Interviewer: The binder is an antibody, and it lies over a surface of mixed character: greasy and aromatic side chains, exposed prolines in loops, and charges of both signs nearby. The target is a fibronectin type-III domain-containing protein from Hexapoda, the insects and their close relatives. Its sequence: MNEINQPHPPPPSPAPTGKPVTTIAHNTSATSVYISWKPPPPDTILGEFLGYRITFRTRDRHAEDVKEIYIRDSTVESHEIHNLETYTQYLVSIQVFNPEGLGPPTTVLVMTDEGGK

Interviewer: The starting antibody, heavy then light variable domain, is the first parent: VH: QVQLQQSGPGLVKPSQTLSLTCGISGDSVSARGSQWNWLRQSPSRGLEWLGRTFKFGIWFNDYAVSMKSRITINPDTSRNQFSLQLNSVTPEDTAVYYCARIRRPSKKVRGRAIDVWGRGTLVTVSS VL: QSVLTQPPSASGTPGQRVTISCSGSSSNIGYNYINWYQQVPGKPPKLLIYYKNNRASGVSDRFSGSKSGTSASLAISGLQSEDEADYYCEASDYKLNSKVFGGGTKLTVL

Computed backbone of the complex, before any changes:
Amino acid sequence: MNEINQPHPPPPSPAPTGKPVTTIAHNTSATSVYISWKPPPPDTILGEFLGYRITFRTRDRHAEDVKEIYIRDSTVESHEIHNLETYTQYLVSIQVFNPEGLGPPTTVLVMTDEGGK
Amino acid sequence: QVQLQQSGPGLVKPSQTLSLTCGISGDSVSARGSQWNWLRQSPSRGLEWLGRTFKFGIWFNDYAVSMKSRITINPDTSRNQFSLQLNSVTPEDTAVYYCARIRRPSKKVRGRAIDVWGRGTLVTVSS
Amino acid sequence: QSVLTQPPSASGTPGQRVTISCSGSSSNIGYNYINWYQQVPGKPPKLLIYYKNNRASGVSDRFSGSKSGTSASLAISGLQSEDEADYYCEASDYKLNSKVFGGGTKLTVL
């Protein structure tokens, strides 16, 4: 049976279609925040589950200031982001990836704490 | 048409480091969706996957559990090639070494396989 | 010992159908799909069948693959003298974090 010639299925999507769920974030200091999540349903990864990409930026800055972190472990469900500006709002996005591409992001807004060093 | 060109010495003394290089034409070592692999083949051990390097935003390296204490695979984007270094070799490391690309052979189906192989380099570790 | 188990040899006469088996475990074949490679003596392996039963470009429709549980099979119908080669199965193994191969099957066409 030649699967290339099967009449039914649409072309398989190369990138994941699911996004992290139950995503929350909160500050842990004036310069750090914590984000946690659950993975999307396994059948939405559509390939080897390589891990997560986290991006973050200040809410008020231009997009070219986006920072990124790759987490090369698909079993990780939380991460602490350090070296942030004090009392500052951040947009934090998280997405899964497989060798073919990035899945859709989940984005949360979080603010670093007020205070001294 | 993608081609892989292997180079490196065919004779290495025990306890030394085996070094091989694989040049790539028709693709980029940093191309998304392509993974660059080393394998070896010997009569006693058959075909063995050693490890891979590939770029997805950042560089990823993965090594077989049995090899990870001795192996390094490095990309070289300026020369469009990738290398194998295997430390502390013994006669059991004598084999034909292959570089290879893993990629999705068809856009119409899932599934990744070794779709391009180098010609192989016989490396003998003399006692 | 190879992680996947294949018979060391197989044979058939021209026109016959031959099958080559490949046995693994839940961490490789039972978890993932299987690939098959053909190796003519003196040359590197080449991709024959991948994923489920997808033939690589240029591969004859006489070749087909199947998988059930932790086992897989390569079938060659209408056997020809050019099919004389070594055949290897391959899968990813999540416990070993690697690609694993069978020991190879030498096919002789009588």
């Amino acid at each position: 049976m030649n699967e290339i010639n099967q009449p039914h299925p649409p072309p398989p999507s190369p990138a994941p279609t699911g996004k992290p769920v139950t995503t929350i974030a909160h500050n842990t200091s004036a310069t750090s925040v914590y984000i946690s999540w659950k993975p999307p349903p396994p059948d939405t990864i559509l390939g080897e589950f390589l891990g997560y990409r986290i991006t973050f930026r200040t809410r008020d800055r231009h997009a070219e200031d986006v920072k990124e972190i790759y987490i090369r472990d698909s079993t990780v469900e939380s991460h602490e982001i350090h070296n942030l500006e004090t009392y500052t709002q951040y947009l934090v996005s998280i997405q899964v990836f497989n060798p073919e591409g990035l899945g859709p992001p989940t984005t949360v807004l979080v603010m670093t704490d007020e205070g001294g060093k | 048409q993608v081609q892989l060109q292997q180079s490196g010495p065919g004779l290495v003394k025990p306890s030394q480091t085996l070094s091989l290089t694989c040049g790539i034409s028709g693709d980029s070592v940093s191309a998304r969706g392509s993974q660059w692999n080393w394998l070896r083949q010997s009569p006693s051990r058959g075909l063995e996957w050693l490890g891979r390097t590939f770029k997805f935003g950042i560089w990823f390296n993965d090594y077989a559990v049995s090899m990870k204490s001795r192996i390094t695979i490095n990309p070289d984007t300026s020369r469009n090639q990738f290398s194998l270094q295997l430390n502390s070799v013994t006669p059991e490391d004598t084999a034909v070494y292959y570089c290879a690309r893993i990629r999705r052979p068809s856009k119409k189906v899932r599934g990744r396989a070794i779709d391009v192989w180098g010609r192989g380099t016989l490396v003998t570790v003399s006692s | 010992q190879s992680v996947l188990t294949q018979p060391p040899s197989a044979s058939g006469t021209p026109g016959q159908r031959v099958t080559i088996s490949c046995s693994g475990s839940s961490s490789n074949i039972g978890y993932n799909y299987i690939n098959w490679y053909q190796q003519v003596p003196g040359k590197p392996p080449k991709l024959l069948i991948y994923y489920k039963n997808n033939r690589a470009s240029g591969v004859s429709d006489r070749f087909s693959g199947s998988k059930s549980g932790t086992s897989a099979s390569l079938a060659i119908s209408g056997l020809q003298s050019e099919d004389e080669a070594d055949y290897y199965c391959e899968a990813s193994d999540y416990k070993l974090n690697s690609k694993v191969f069978g020991g190879g099957t030498k096919l002789t066409v009588l």

Designer: Numbering runs straight along each chain. Every complex here is a computer model, and every verdict on binding is a prediction drawn from those models, not a measurement. In the starting model, heavy-chain CDR-H2 covers the target's Leu50, Tyr70 and Phe97, while arginines in CDR-H3 reach the target's Glu100.

Interviewer: The first trial pairs two swaps in CDR-H2, heavy Phe56 to Met and heavy Phe60 to Glu. Is binding gained or reduced?

Designer: Reduced, and by a wide margin, in the prediction. In the parent, Phe56 packs against the target's Tyr70, Phe97, Pro99, Gly101 and Leu102, and Phe60 against its Arg72 and Phe97. The variant's model is too uncertain to read new contacts. Losing two aromatic rings from a greasy patch probably hurts, but the trial can't divide the blame. The parent stays.

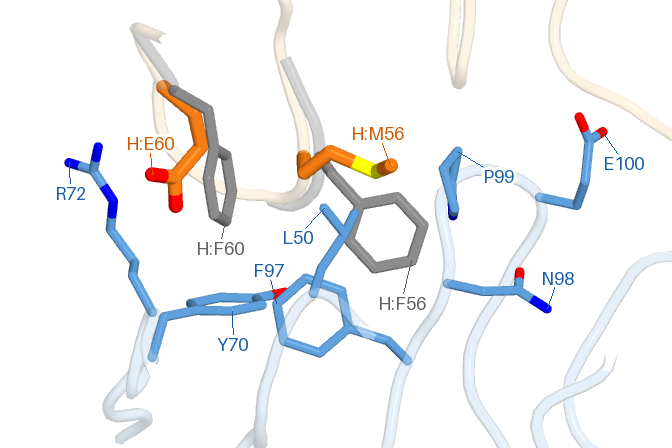
Heavy Phe56 to Met and Phe60 to Glu, old side chains gray and new ones orange, near the target's Tyr70, Arg72, Phe97 and Pro99 in blue. Dashes in these pictures mark polar contacts in a single prediction; the text follows the consensus of the predictions, so the two can differ.

Interviewer: Next, in CDR-H3, heavy Val109 to Ile. Rate it as a modification to the binder's binding.

Designer: Harmful, most likely, and severely so. Val109 only grazes the target's Pro12, and the variant yields no dependable placement. The swap adds a little bulk and keeps the greasy character, so the contacts don't explain so large a predicted loss. The parent is unchanged.

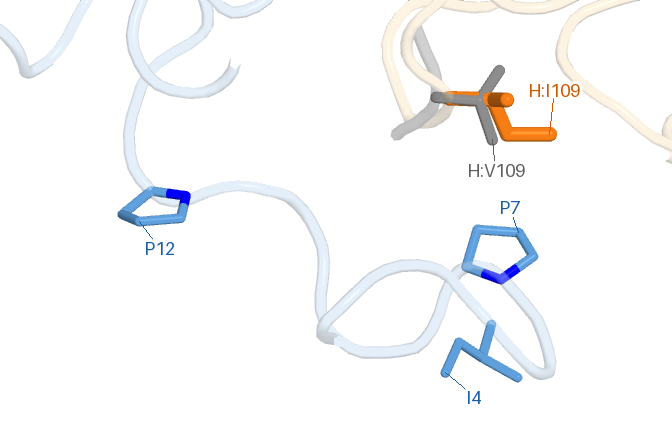
Heavy Val109 to Ile, with the target's Ile4, Pro7 and Pro12.

Interviewer: Back in CDR-H2, heavy Ile58 to Leu. Would the complex be more or less stable?

Designer: Less stable, by a large predicted step. Ile58 packs on the target's Tyr70; where Leu58 would settle is unclear from the model. The two side chains match in size and greasiness, and the known contacts don't account for the drop. The parent carries on.

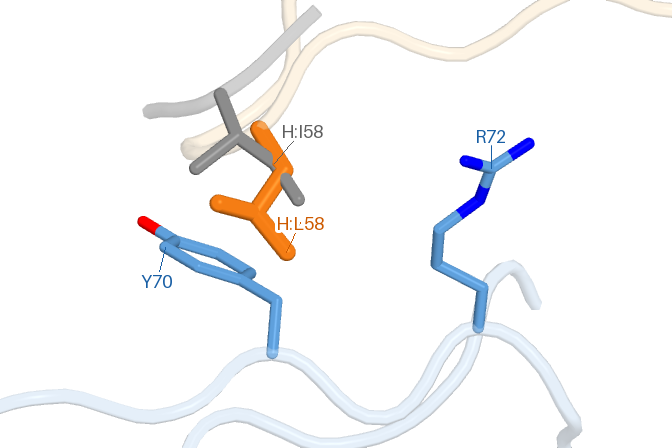
Heavy Ile58 to Leu, with the target's Tyr70 and Arg72.

Interviewer: In CDR-H3, heavy Arg110 to Tyr. Tell me plainly whether it helps or harms.

Designer: It harms, plainly though not drastically, by prediction. Arg110 packs along the target's Leu46, and no reliable contacts can be read for Tyr110. Perhaps the long, charged arginine suits this spot better than a ring does. The swap is dropped.

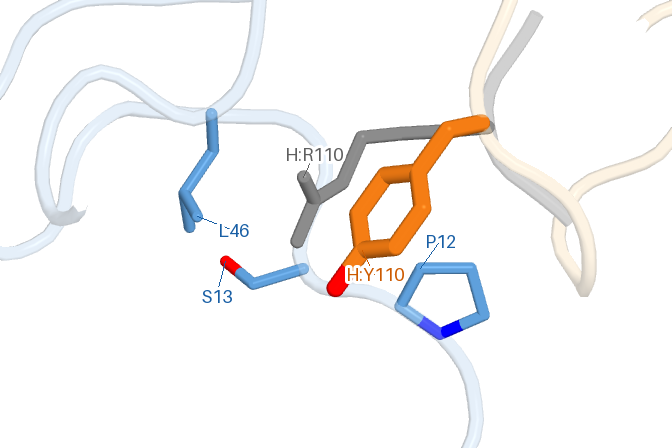
Heavy Arg110 to Tyr, with the target's Pro12, Ser13 and Leu46.

Interviewer: Heavy Phe54 to Met, in CDR-H2. Does this variant show enhanced affinity over the parent?

Designer: No, the predicted affinity is much diminished. Phe54 packs on the target's Leu50, and the model can't place Met54 with any certainty. Methionine is greasy too, so the missing aromatic ring may be what matters. The parent holds.

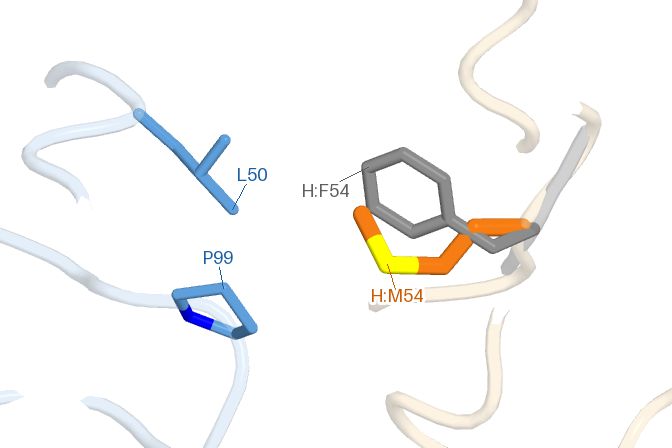
Heavy Phe54 to Met, with the target's Leu50 and Pro99.

Interviewer: Now the light chain: Lys52 to Met, in CDR-L2. Would it hurt the binder's grip?

Designer: No, the grip is expected to hold about steady. Lys52 packs on the target's Glu3 and forms a salt bridge with it. Uncharged Met52 can't do that, and finds no lasting contact. Heavy Arg104 also loses its salt bridge to the target's Glu100. The Glu3 bridge probably contributes little. With no clear gain, the swap isn't kept.

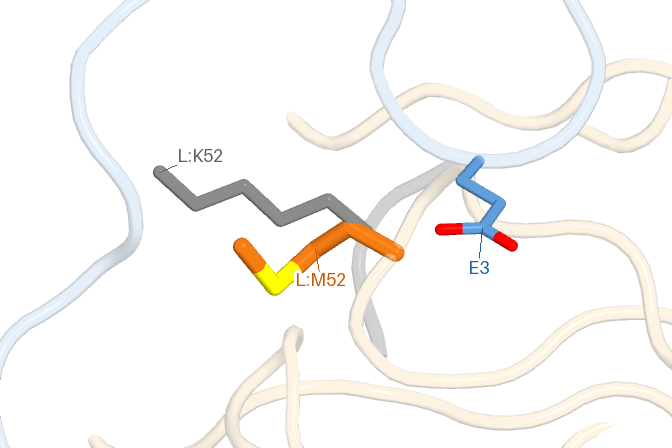
Light Lys52 to Met, with the target's Glu3.

Interviewer: Heavy Arg110 again, this time to Thr. Is binding gained or reduced?

Designer: Reduced, heavily, in the prediction. The parent's Arg110 still packs on the target's Leu46, while Thr110 has no trustworthy modeled position. Threonine is short and uncharged, so it probably can't replace arginine's reach. Tyr and Thr both lose the positive charge here, and both fare worse. Arg110 stays.

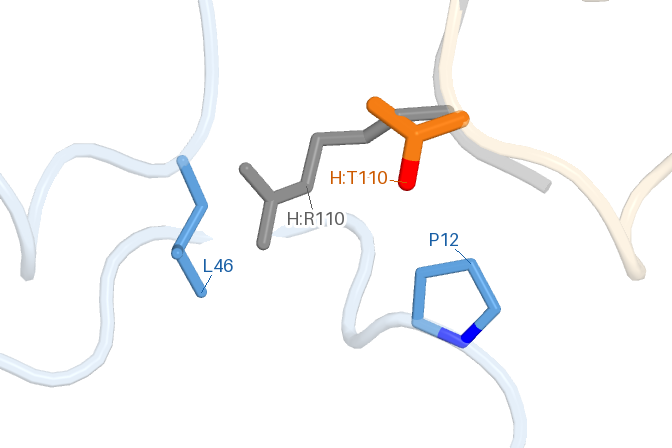
Heavy Arg110 to Thr, with the target's Pro12 and Leu46.

Interviewer: Heavy Arg112 to Trp, also in CDR-H3. Rate it as a modification.

Designer: Beneficial, most likely, so this variant becomes the parent. Arg112 packs on the target's Pro99 and pairs with its Glu100. Trp112 gives up that salt bridge but packs on Pro14, Gly47, Pro99 and Glu100. The binder also shifts: light Tyr31 now packs on the target's Pro42, and light Lys99 forms a salt bridge with its Glu48. Against that, heavy Arg104 loses its bridge to Glu100, and heavy Arg52 sits near the like-charged Arg72. A broad aromatic side chain probably suits this proline-lined surface.

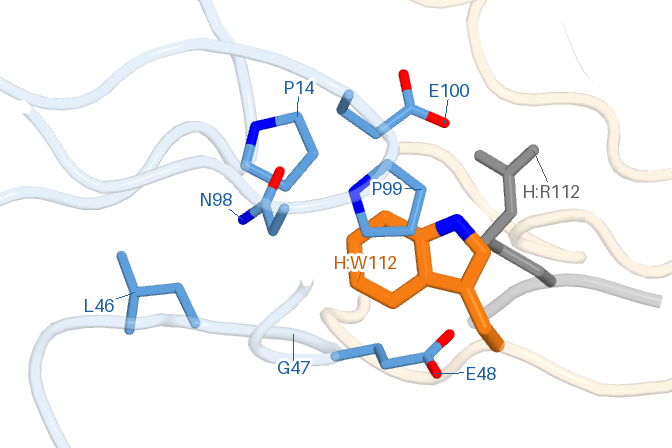
Heavy Arg112 to Trp, with the target's Pro14, Gly47, Pro99 and Glu100.

Interviewer: From that parent, two swaps together: heavy Gln35 to His in CDR-H1 and heavy Phe56 to Glu in CDR-H2. More stable, or less?

Designer: Far less stable, by prediction. Gln35 makes only slight contact with the target's Glu48, Leu50 and Pro99, whereas Phe56 packs on Tyr70, Phe97, Pro99, Gly101 and Leu102. The variant's pose can't be trusted in detail. A charged glutamate is probably a poor fit for Phe56's greasy surroundings, though the histidine may share the blame. Neither swap is kept.

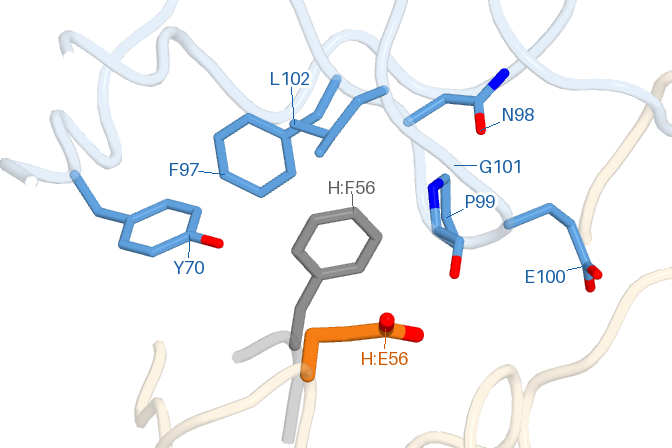
Heavy Phe56 to Glu, one of the paired swaps, with the target's Tyr70, Phe97, Pro99 and Leu102.

Interviewer: Heavy Gly33 to Lys, in CDR-H1. Plainly, does it help or harm?

Designer: It helps, according to the prediction, and the variant is the new parent. Gly33 has no side chain to offer and just brushes the target's Pro99 and Glu100. Lys33 forms a salt bridge with Glu100, and heavy Arg104 regains its own. Some packing goes: Arg104 and Trp112 leave the target's Pro14, and Arg110 leaves its Leu46. Opposite charges meeting at Glu100 likely outweigh those losses.

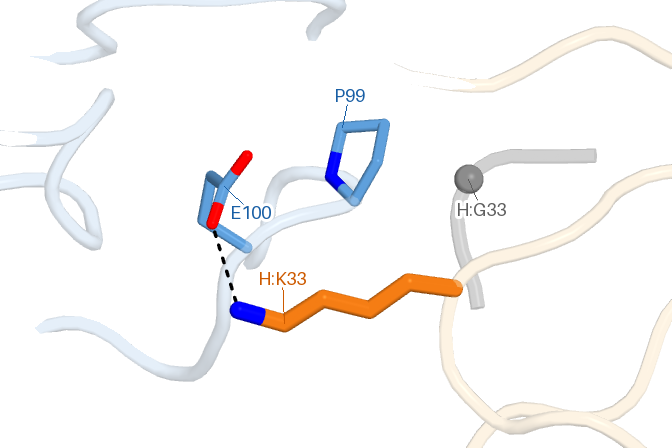
Heavy Gly33 to Lys, with the target's Pro99 and Glu100.

Interviewer: Heavy Lys107 to Pro, in CDR-H3. Does it show enhanced affinity?

Designer: No, the predicted affinity is comparable. Neither Lys107 nor Pro107 holds a steady contact with the target, which fits the flat result. The parent remains.

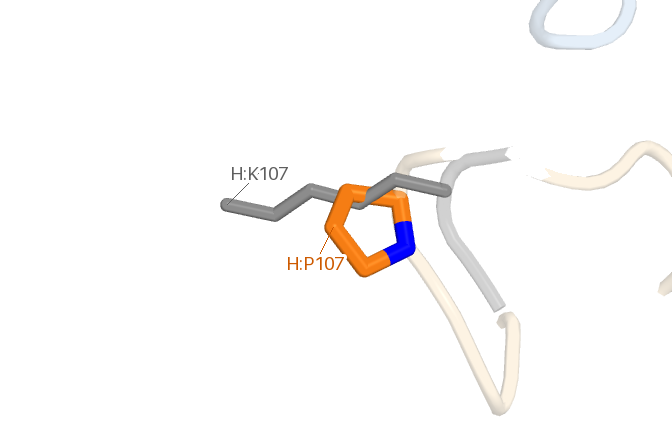
Heavy Lys107 to Pro, where no target residue is close enough to be drawn.

Interviewer: Heavy Ile58 returns, now changed to Glu. Would that hurt the grip?

Designer: No, binding is predicted to hold about steady. Ile58 packs on the target's Tyr70, and so does Glu58, which may be why little changes. That makes the earlier leucine result harder to explain, since greasiness alone can't be the rule here. Isoleucine stays in the parent.

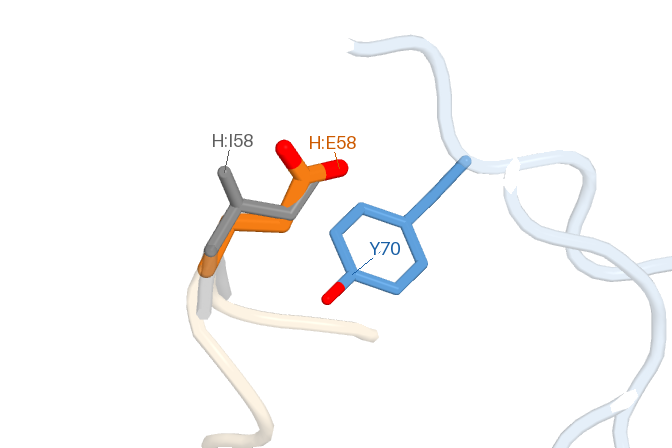
Heavy Ile58 to Glu, with the target's Tyr70.

Interviewer: Two light-chain swaps together: Asn32 to Lys in CDR-L1 and Tyr94 to Arg in CDR-L3. Gained or reduced?

Designer: Reduced, by a large predicted margin. Residue 32 merely skims the target's Gly47 and Glu48 before and after. Tyr94's backbone hydrogen bond to the target's Ser74 disappears, and Arg94 makes no steady contact. Heavy Asp62 also leaves the target's Arg72, light Tyr31 leaves its Phe49, and light Ser92 leaves its Glu48. Those combined losses probably explain the drop, but not which swap causes it. The parent stands.

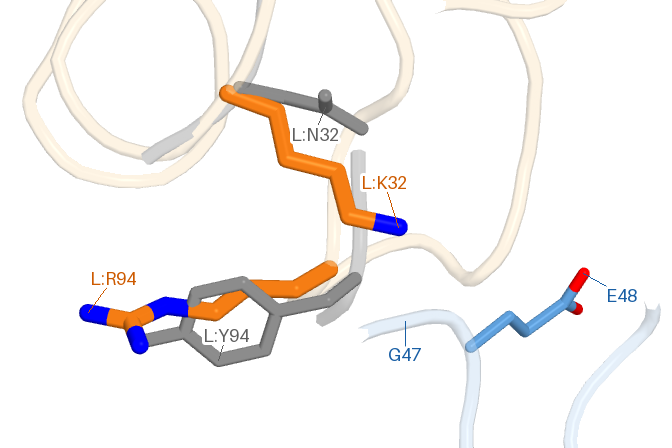
Light Asn32 to Lys and Tyr94 to Arg, with the target's Gly47 and Glu48.

Interviewer: Light Asn97 to Trp, in CDR-L3. How do you rate it?

Designer: Harmful, most likely, to a plain degree. Asn97 hydrogen-bonds to the target's Arg72 and Asp73. Trp97 packs widely, over Phe49, Leu50, Arg72, Asp73 and Ser74, and its side chain hydrogen-bonds to the backbone of Arg72. Light Asn32 gains a hydrogen bond to the backbone of Gly47. Yet heavy Phe56 loses its packing on the target's Tyr70, and heavy Asp62 its packing on Arg72. The bulky ring may gain local contact at the heavy chain's expense. Asn97 is retained.

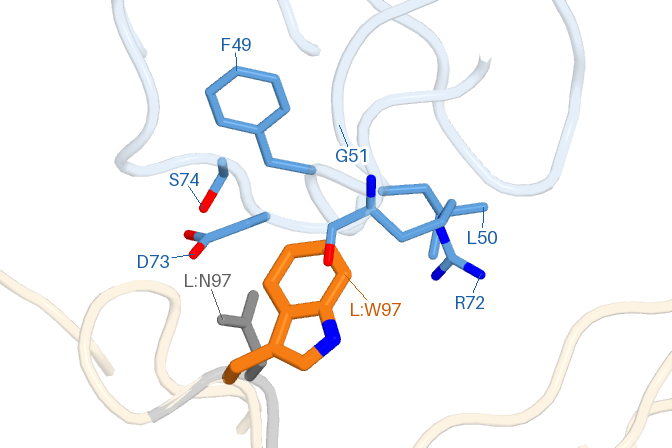
Light Asn97 to Trp, with the target's Phe49, Leu50, Arg72, Asp73 and Ser74.

Interviewer: Heavy Phe56 to Val, on its own. More or less stable?

Designer: Much less stable, by prediction. Phe56 packs on the target's Tyr70, Phe97, Pro99, Gly101 and Leu102; Val56 touches only lightly at Tyr70, Phe97, Asn98 and Pro99. Contacts from heavy Asp62 and light Ser92 and Tyr94 are lost too. Valine is greasy but small and lacks a ring, so it probably can't fill the space. The parent keeps Phe56.

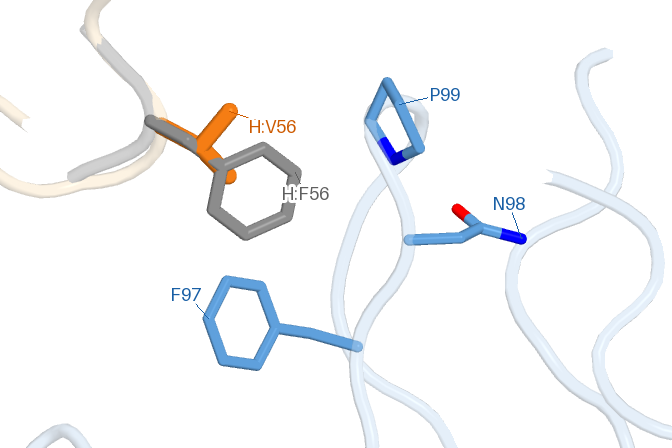
Heavy Phe56 to Val, with the target's Phe97, Asn98 and Pro99.

Interviewer: Heavy Arg103 to Gly in CDR-H3, together with light Lys52 to Arg in CDR-L2. Do they help or harm?

Designer: They help, in the prediction, and both are carried forward. Neither position holds a steady target contact before or after, and heavy Arg104 even loses some packing on the target's Glu100. The contacts don't explain the gain, and the two swaps can't be separated.

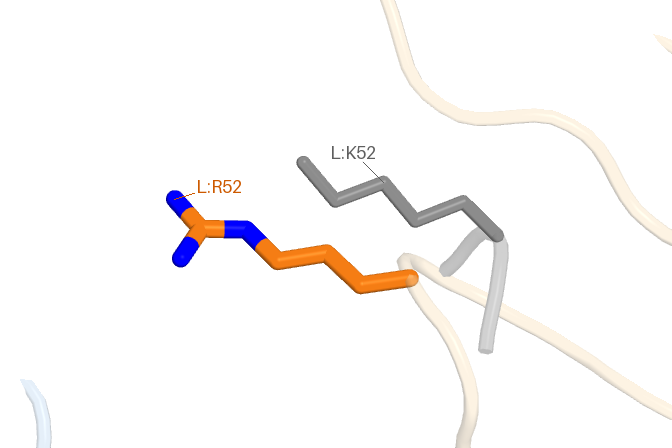
Light Lys52 to Arg, one of the paired swaps, where no target residue is close enough to be drawn.

Interviewer: Which design stands as the overall best?

Designer: This last one, predicted to bind far better than the start. It combines heavy Gly33 to Lys, Arg103 to Gly and Arg112 to Trp with light Lys52 to Arg: VH: QVQLQQSGPGLVKPSQTLSLTCGISGDSVSARKSQWNWLRQSPSRGLEWLGRTFKFGIWFNDYAVSMKSRITINPDTSRNQFSLQLNSVTPEDTAVYYCARIGRPSKKVRGWAIDVWGRGTLVTVSS VL: QSVLTQPPSASGTPGQRVTISCSGSSSNIGYNYINWYQQVPGKPPKLLIYYRNNRASGVSDRFSGSKSGTSASLAISGLQSEDEADYYCEASDYKLNSKVFGGGTKLTVL

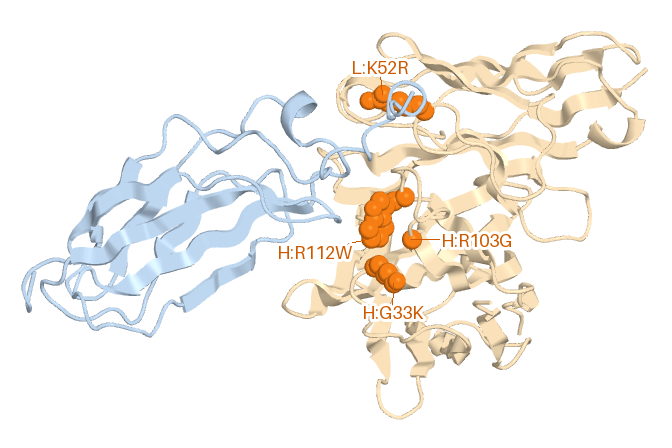
The whole final complex, target pale blue and binder pale orange, with side chains that differ from the start as orange spheres.

Interviewer: So what does this target want from a binder?

Designer: The predictions favor aromatic rings in CDR-H2. Heavy Phe56 is the clearest case: valine alone fails badly, and methionine and glutamate fail in combinations. Phe54 should also stay aromatic rather than become methionine. Phe60 packs on the target's Tyr70, Arg72 and Phe97 in the final model, but its only test was shared.

Around the target's Glu100, they favor positive charge from heavy Lys33 and Arg104, beside a broad Trp112 on Pro99. Arg110 is best kept, since tyrosine and threonine both lose ground. On the light chain, Asn97 suits the polar stretch from Arg72 to Ser74 better than a bulky tryptophan, and Tyr94 is best left alone, though its test was shared as well.

Avoid shrinking Phe56, and don't assume that more contact means better binding. Even mild swaps need checking: Val109 to Ile and Ile58 to Leu both look costly, for reasons the contacts don't show, while glutamate at 58 is tolerated.